# Designing a nanobody against HesB

The target was HesB, an iron-sulfur cluster assembly protein from Chloroflexota.

Target sequence: MSIEVTDNAKMELLKTLERLSLEDGQYLRLTTPPSWTGPGDFGIVLDTEQDFDTKIEFNEQVVLLINEQLLSQYEKVIFDFKETPEGLSFALDIY

Its site comprised a helix running through E12 and L20, strand segments at G43 to D47 and L88 to F90, and nearby loops.

Starting nanobody: QVQLQESGGGLVQAGGSLRLSCAASGRTDSIDEMAWFRQTPGKEREFVAAINRAGNFALYADSVKGRLTISRGNAKNTVSLQMNVLKPDDTAVYYCAAVLDPSSKEYDYWGQGTQVTVSS

Co-folded model of the target and the binder:
């Protein structure tokens, strides 16, 4: 039912938030096709909270929004920050 | 040291397109994330888009999603911003930025900026 967002991913998301200095009410949203049209198989769009968002927290801060529609497409999803063949990157592992 | 140089700015009518480029020189092998910011007079710099070293993971500001596309060159020392369906609100000086240390809480290097002006 729920996505796993690893501590490595949460820590990297927190660093991202600090670099961007978002306004109150703005969040990072994990996005996949067809809504995602950028490079790779997924990405992040800054957005406001929407109905049916799951809020991922780290250190009492919301670090990521994941919409129920994304979760309903898959049985299990792991969002991580790790070494990949292309180098250190966020990874979205779908089962 | 790394130096960043933007190009591709100019004057365009609303609805038009521009492609911005940023080239890094110096110790470019250590460049990690690269990004675009923009600034209008009297306001703070605003995040536009960022892309990781590999070029396979990007972030976009809400105001530009679906209209702007960030990409990274094969040698990892260039970044581009394809800007479509431009609006007058997109008028700004666009700055390229780069991170050398993945643990940094700031962008370490900035370009001089390139002016984009969108007329109605």
């Amino acid at each position: 039912m729920s996505i796993e967002v690893t501590d490595n991913a949460k820590m990297e998301l927190l660093k991202t938030l600090e670099r961007l200095s978002l306004e109150d009410g703005q969040y990072l949203r994990l996005t996949t096709p067809p809504s995602w049209t950028g490079p790779g198989d997924f990405g992040i769009v800054l957005d406001t909270e929407q109905d049916f968002d799951t809020k991922i927290e780290f250190n009492e801060q919301v670090v990521l929004l994941i919409n129920e529609q994304l979760l309903s497409q898959y049985e299990k999803v792991i969002f991580d920050f790790k070494e990949t063949p292309e180098g250190l990157s966020f990874a979205l592992d779908i089962y | 040291q790394v130096q960043l140089q933007e190009s591709g700015g100019g004057l365009v009518q609303a609805g038009g397109s521009l492609r911005l480029s940023c080239a890094a020189s110096g110790r470019t092998d250590s460049i990690d994330e690269m990004a675009w910011f923009r600034q209008t007079p009297g306001k703070e710099r605003e995040f536009v888009a960022a892309i990781n070293r590999a070029g396979n993971f990007a972030l976009y500001a809400d105001s530009v999603k679906g209209r702007l596309t960030i990409s990274r060159g094969n040698a990892k020392n260039t970044v581009s911003l394809q800007m479509n369906v431009l609006k007058p609100d997109d008028t700004a000086v666009y700055y390229c930025a780069a991170v050398l240390d993945p643990s940094s809480k700031e962008y370490d290097y900035w370009g001089q900026g390139t002016q984009v002006t969108v007329s109605s």

Both chains are numbered sequentially, without an antibody numbering scheme. All structures and binding changes came from a computational model, and none was measured. Each trial altered the best design so far, called the reference.

## CDR2 and the target's strands

In the first trial, the binder given A54L was predicted to bind far worse. The alanine had only grazed target E86, and with leucine no reliable pose emerged. Room for a larger side chain may have been lacking.

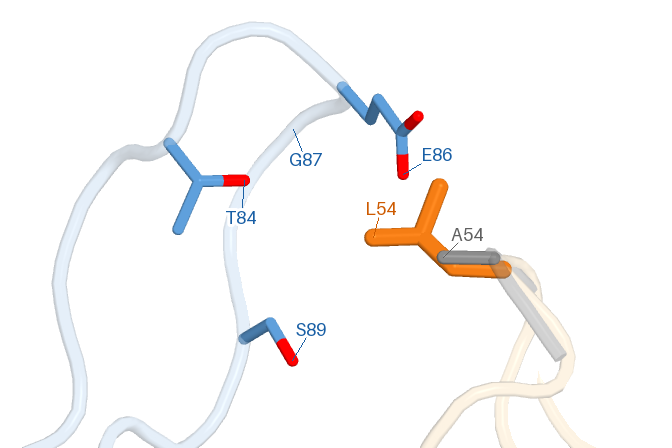
A54L near target T84, E86, G87 and S89, with the old side chain gray, the new one orange and target residues blue. These views use one predicted model apiece and draw its polar contacts as dashes; some don't hold up in repeat predictions, and the text doesn't count them.

F57Y produced much weaker predicted binding. The phenylalanine had rested against target F42, G43, I44 and F90, whereas tyrosine kept only I44 and F90. Its added hydroxyl probably suited this largely nonpolar patch poorly.

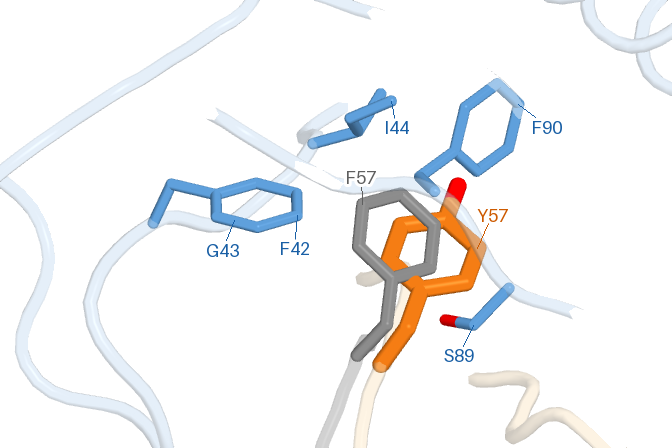
F57Y with target F42, G43, I44, S89 and F90.

With I51K, the modelled binder held the target far more loosely. Both side chains merely brushed target P39, but binder Y60 lost its backbone hydrogen bond to target I44, and packing around CDR2 rearranged. The isoleucine may have supported the loop in a way that charged lysine could not.

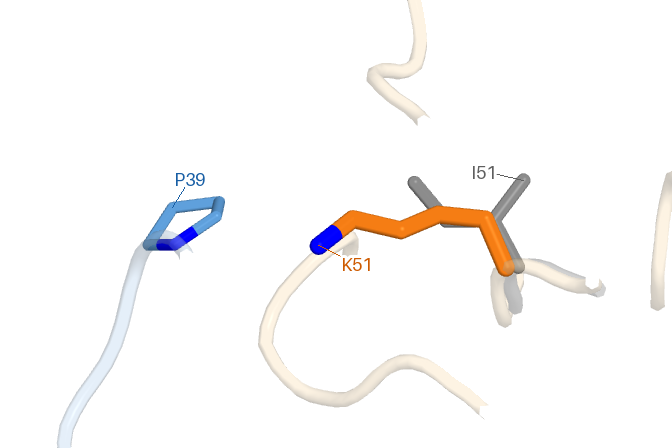
I51K beside target P39.

## CDR3 and the target's helix

Predicted engagement strengthened with D101N+S104T. Aspartate 101 had made no steady contact, while asparagine lightly touched target L88. Threonine kept the serine's backbone hydrogen bond to target R19. Binder S103 gained hydrogen bonds to target E12 and K15, and binder K105 a backbone bond to R19. The loop seemed better seated, though neither change could be credited alone. This variant became the reference.

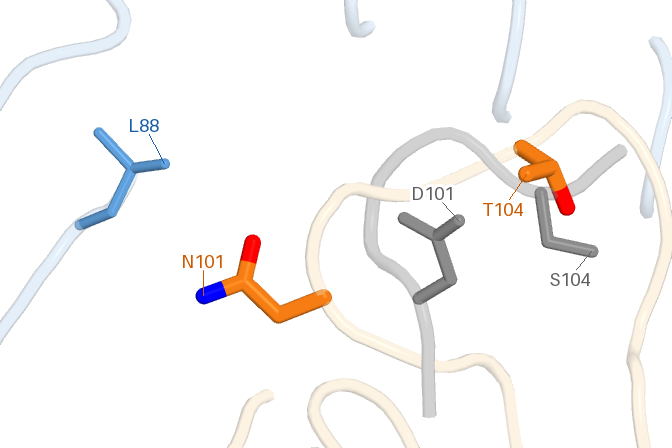
D101N+S104T with target L88.

Given V99I, the binder was expected to bind far worse. Both residues packed against target R19, but farther away binder F57, A58 and K65 lost contact with target G43, W36 and V45, respectively. The extra methylene may have nudged the binder out of position.

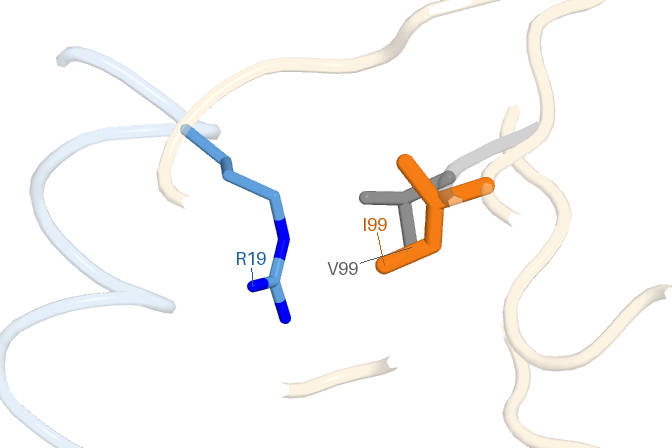
V99I beside target R19.

## Polar and packing contacts of both loops

N52A, in CDR2, resulted in much weaker computed binding. The asparagine had hydrogen-bonded to target S89, which alanine's methyl group could not do. Binder N56 took over that partner, but the backbone bond from binder Y60 to target I44 disappeared. In this pose, N52 apparently helped align the loop.

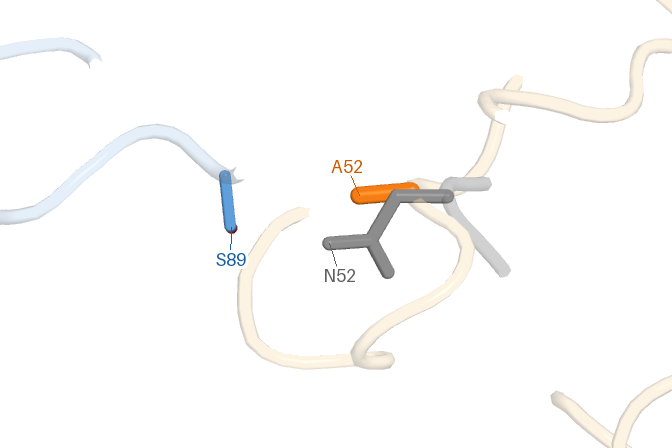
N52A beside target S89.

For K105I, in CDR3, the prediction was looser binding. Isoleucine preserved the lysine's packing on target E18 but lost its backbone bond to target R19, and binder S103 lost its bonds to the helix. A flexible, positive side chain plausibly fitted better beside the glutamate than a branched, nonpolar one.

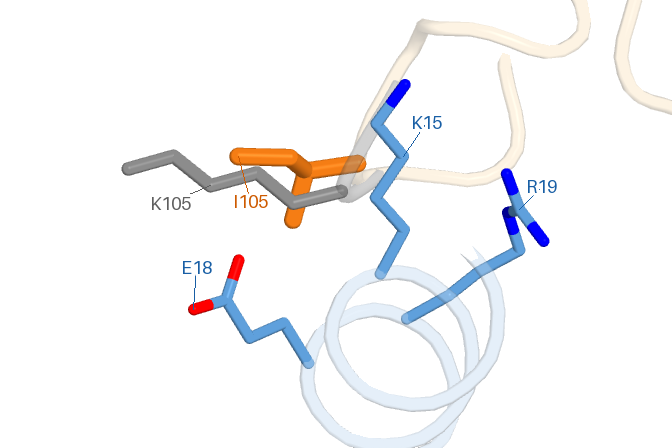
K105I with target K15, E18 and R19.

Modelled engagement fell sharply with A54K+Y107D, which yielded no dependable pose. The pair put a long side chain near target E86 and removed a ring that had lain against target R19 and L20. Either change could have been responsible.

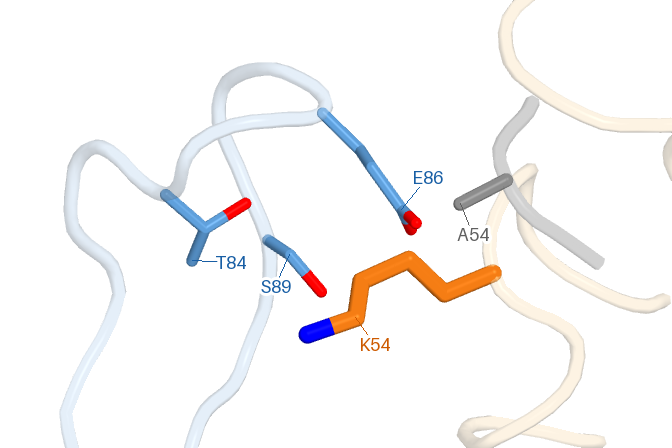
A54K near target T84, E86 and S89.

The binder carrying F57Q was likely to bind far worse. Glutamine exchanged the ring's packing for a hydrogen bond to the backbone of target F90. Meanwhile binder N52 lost its bond to target S89, and binder A58 its backbone bond to target I44. As with tyrosine, polarity seemed unwelcome here.

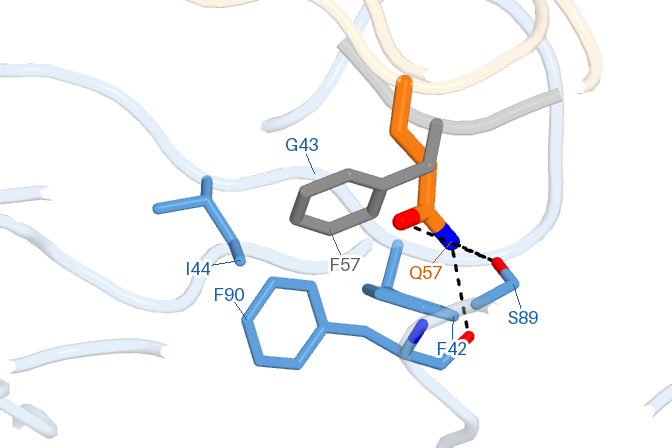
F57Q with target F42, G43, I44, S89 and F90.

V99R led to much weaker predicted binding. Arginine still packed on target R19 and added a salt bridge to target E12, but placed its positive charge close to R19's. Binder S103 lost its bond to E12, and binder K105 its bond to R19. Together with V99I, this suggested that the position tolerated little extra bulk.

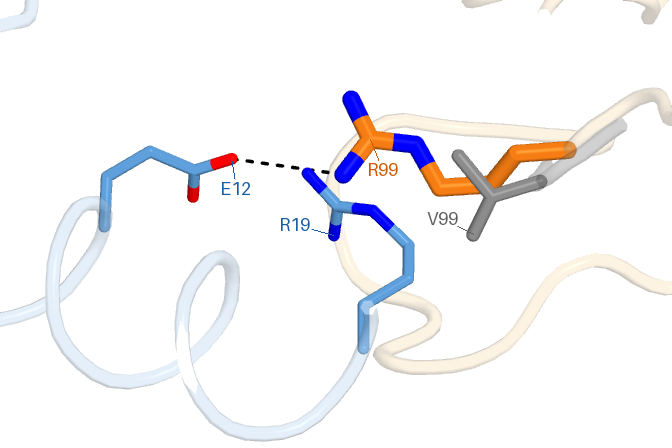
V99R with target E12 and R19.

With Y107F, the computed hold on the target loosened. The ring remained against target R19 and L20, but the pose shifted, separating binder N52 from target S89 and binder F57 from target F42 and G43. The local contacts did not explain why removing a hydroxyl had this effect.

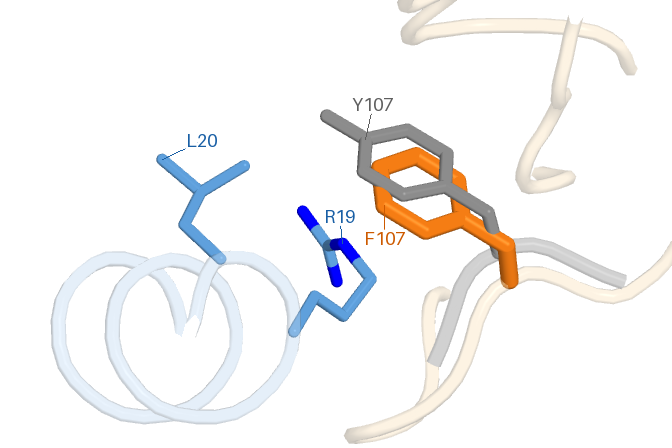
Y107F with target R19 and L20.

## CDR2 along the strand edge

Predicted engagement dropped steeply with N56S. Asparagine had only skimmed target P39, G40, E86 and S89. In a shifted pose, serine packed on target F42 and made a backbone bond to target I44. These gains apparently did not repay the loss of binder N52's bond to S89 and binder F57's packing on F42 and G43.

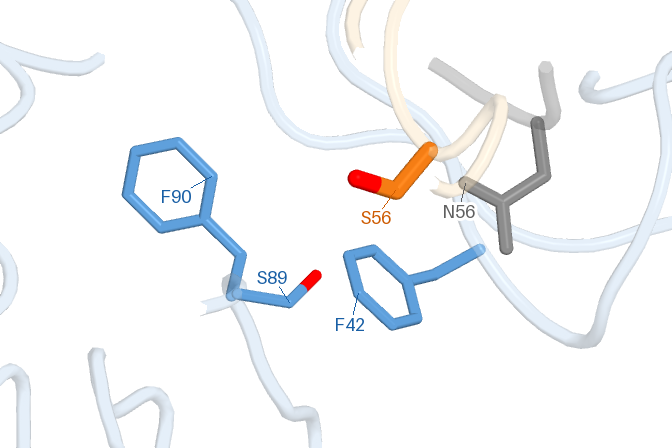
N56S with target F42, S89 and F90, the old binder laid onto the new pose.

Given F57L, the binder was expected to bind better. Leucine kept only target I44 of the ring's partners. The pose shifted, bringing binder N56 against target F42 and into a backbone bond with I44, while binder N52 released target S89. N56S had caused a similar rearrangement, so the shift alone could not explain the gain. Perhaps a smaller, still nonpolar side chain fitted this arrangement better than a ring. The change was carried into the reference.

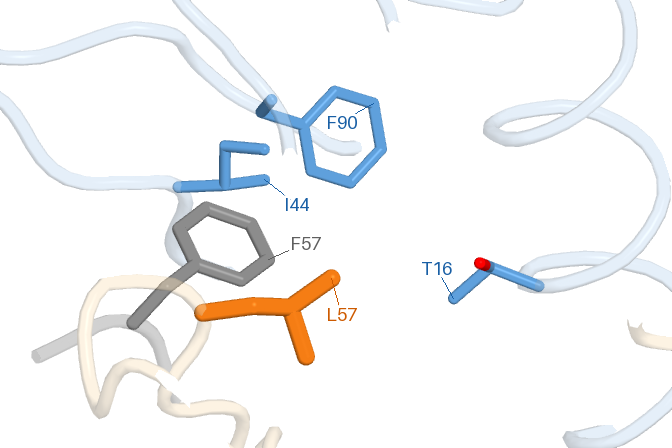
F57L with target T16, I44 and F90, the old binder laid onto the new pose.

N56R+L57N produced weaker modelled binding. Arginine gave up the asparagine's backbone bond to target I44 and only grazed F42 and nearby loop residues. The new asparagine at 57 left I44 to pack on target F90 and bond to its backbone. Binder N52 regained target S89, seemingly without compensating, and the effects of the two changes could not be separated.

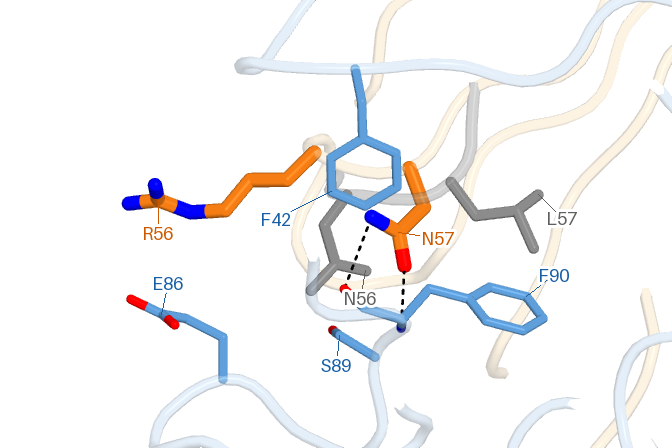
N56R+L57N with target F42, E86, S89 and F90, the old binder laid onto the new pose.

## The helix and strand contacts together

With E106D+Y107F, both in CDR3, the binder was predicted to bind about as tightly as the reference, which was retained. Either acid at 106 scarcely reached target R19, while phenylalanine kept the tyrosine's packing on R19 and added target L20. Y107F alone had been unfavorable earlier, so its effect probably depended on residue 106 or the altered pose.

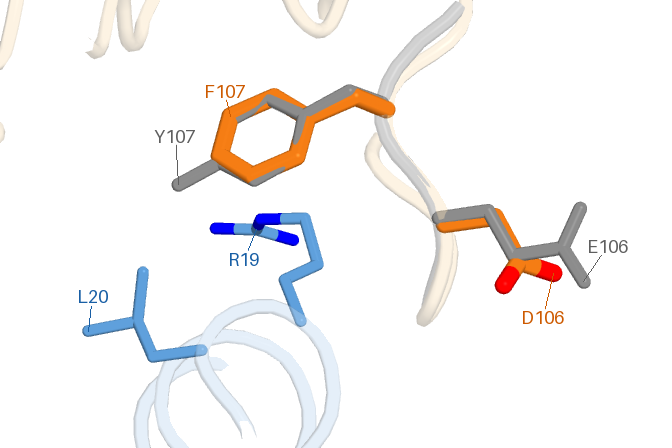
E106D+Y107F with target R19 and L20.

Computed engagement declined greatly with L57F+N101D, which restored two starting residues. Phenylalanine regained target F42 and F90 in a shifted pose, but binder N56 lost its packing on F42 and its bond to target I44. Aspartate lost the asparagine's packing on target L88. The result agreed with the earlier gains without apportioning the loss between the changes.

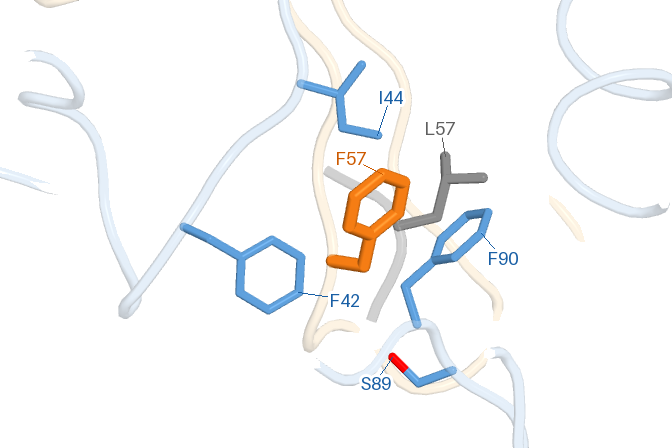
L57F with target F42, I44, S89 and F90, the old binder laid onto the new pose.

## What the target favored

The best design combined F57L+D101N+S104T. It had a confidently modelled interface and was predicted to bind far better than the starting nanobody.

Final sequence: QVQLQESGGGLVQAGGSLRLSCAASGRTDSIDEMAWFRQTPGKEREFVAAINRAGNLALYADSVKGRLTISRGNAKNTVSLQMNVLKPDDTAVYYCAAVLNPSTKEYDYWGQGTQVTVSS

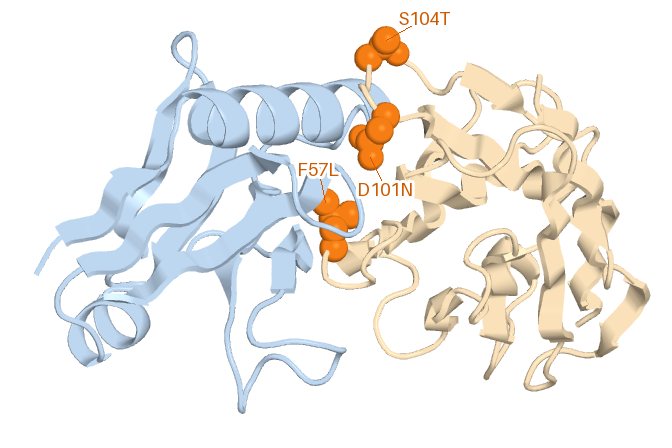
The final complex, with the target pale blue, the binder pale orange and side chains differing from the start as orange spheres.

Along the target's strand, the predictions favored backbone bonds from binder N56 and A58 to target I44, flanked by nonpolar packing from binder F47, L57 and L59. Leucine was the preferred residue tried at 57, ahead of aromatic and polar alternatives.

At the helix, they favored surrounding target R19 with a salt bridge from binder E33, a compact valine at 99 and a ring at 107. Binder N101 and T104 were favored as a pair, with N101 against target L88. Binder S103 supplied hydrogen bonds to target E12 and K15, and K105 a positive partner for target E18.

The predictions argued against extra bulk at binder positions 54 and 99, lysine at 51, isoleucine at 105 and, at least in the earlier pose, alanine at 52 or serine at 56. A new hydrogen bond or salt bridge was no assurance of improvement when neighboring contacts were lost with it.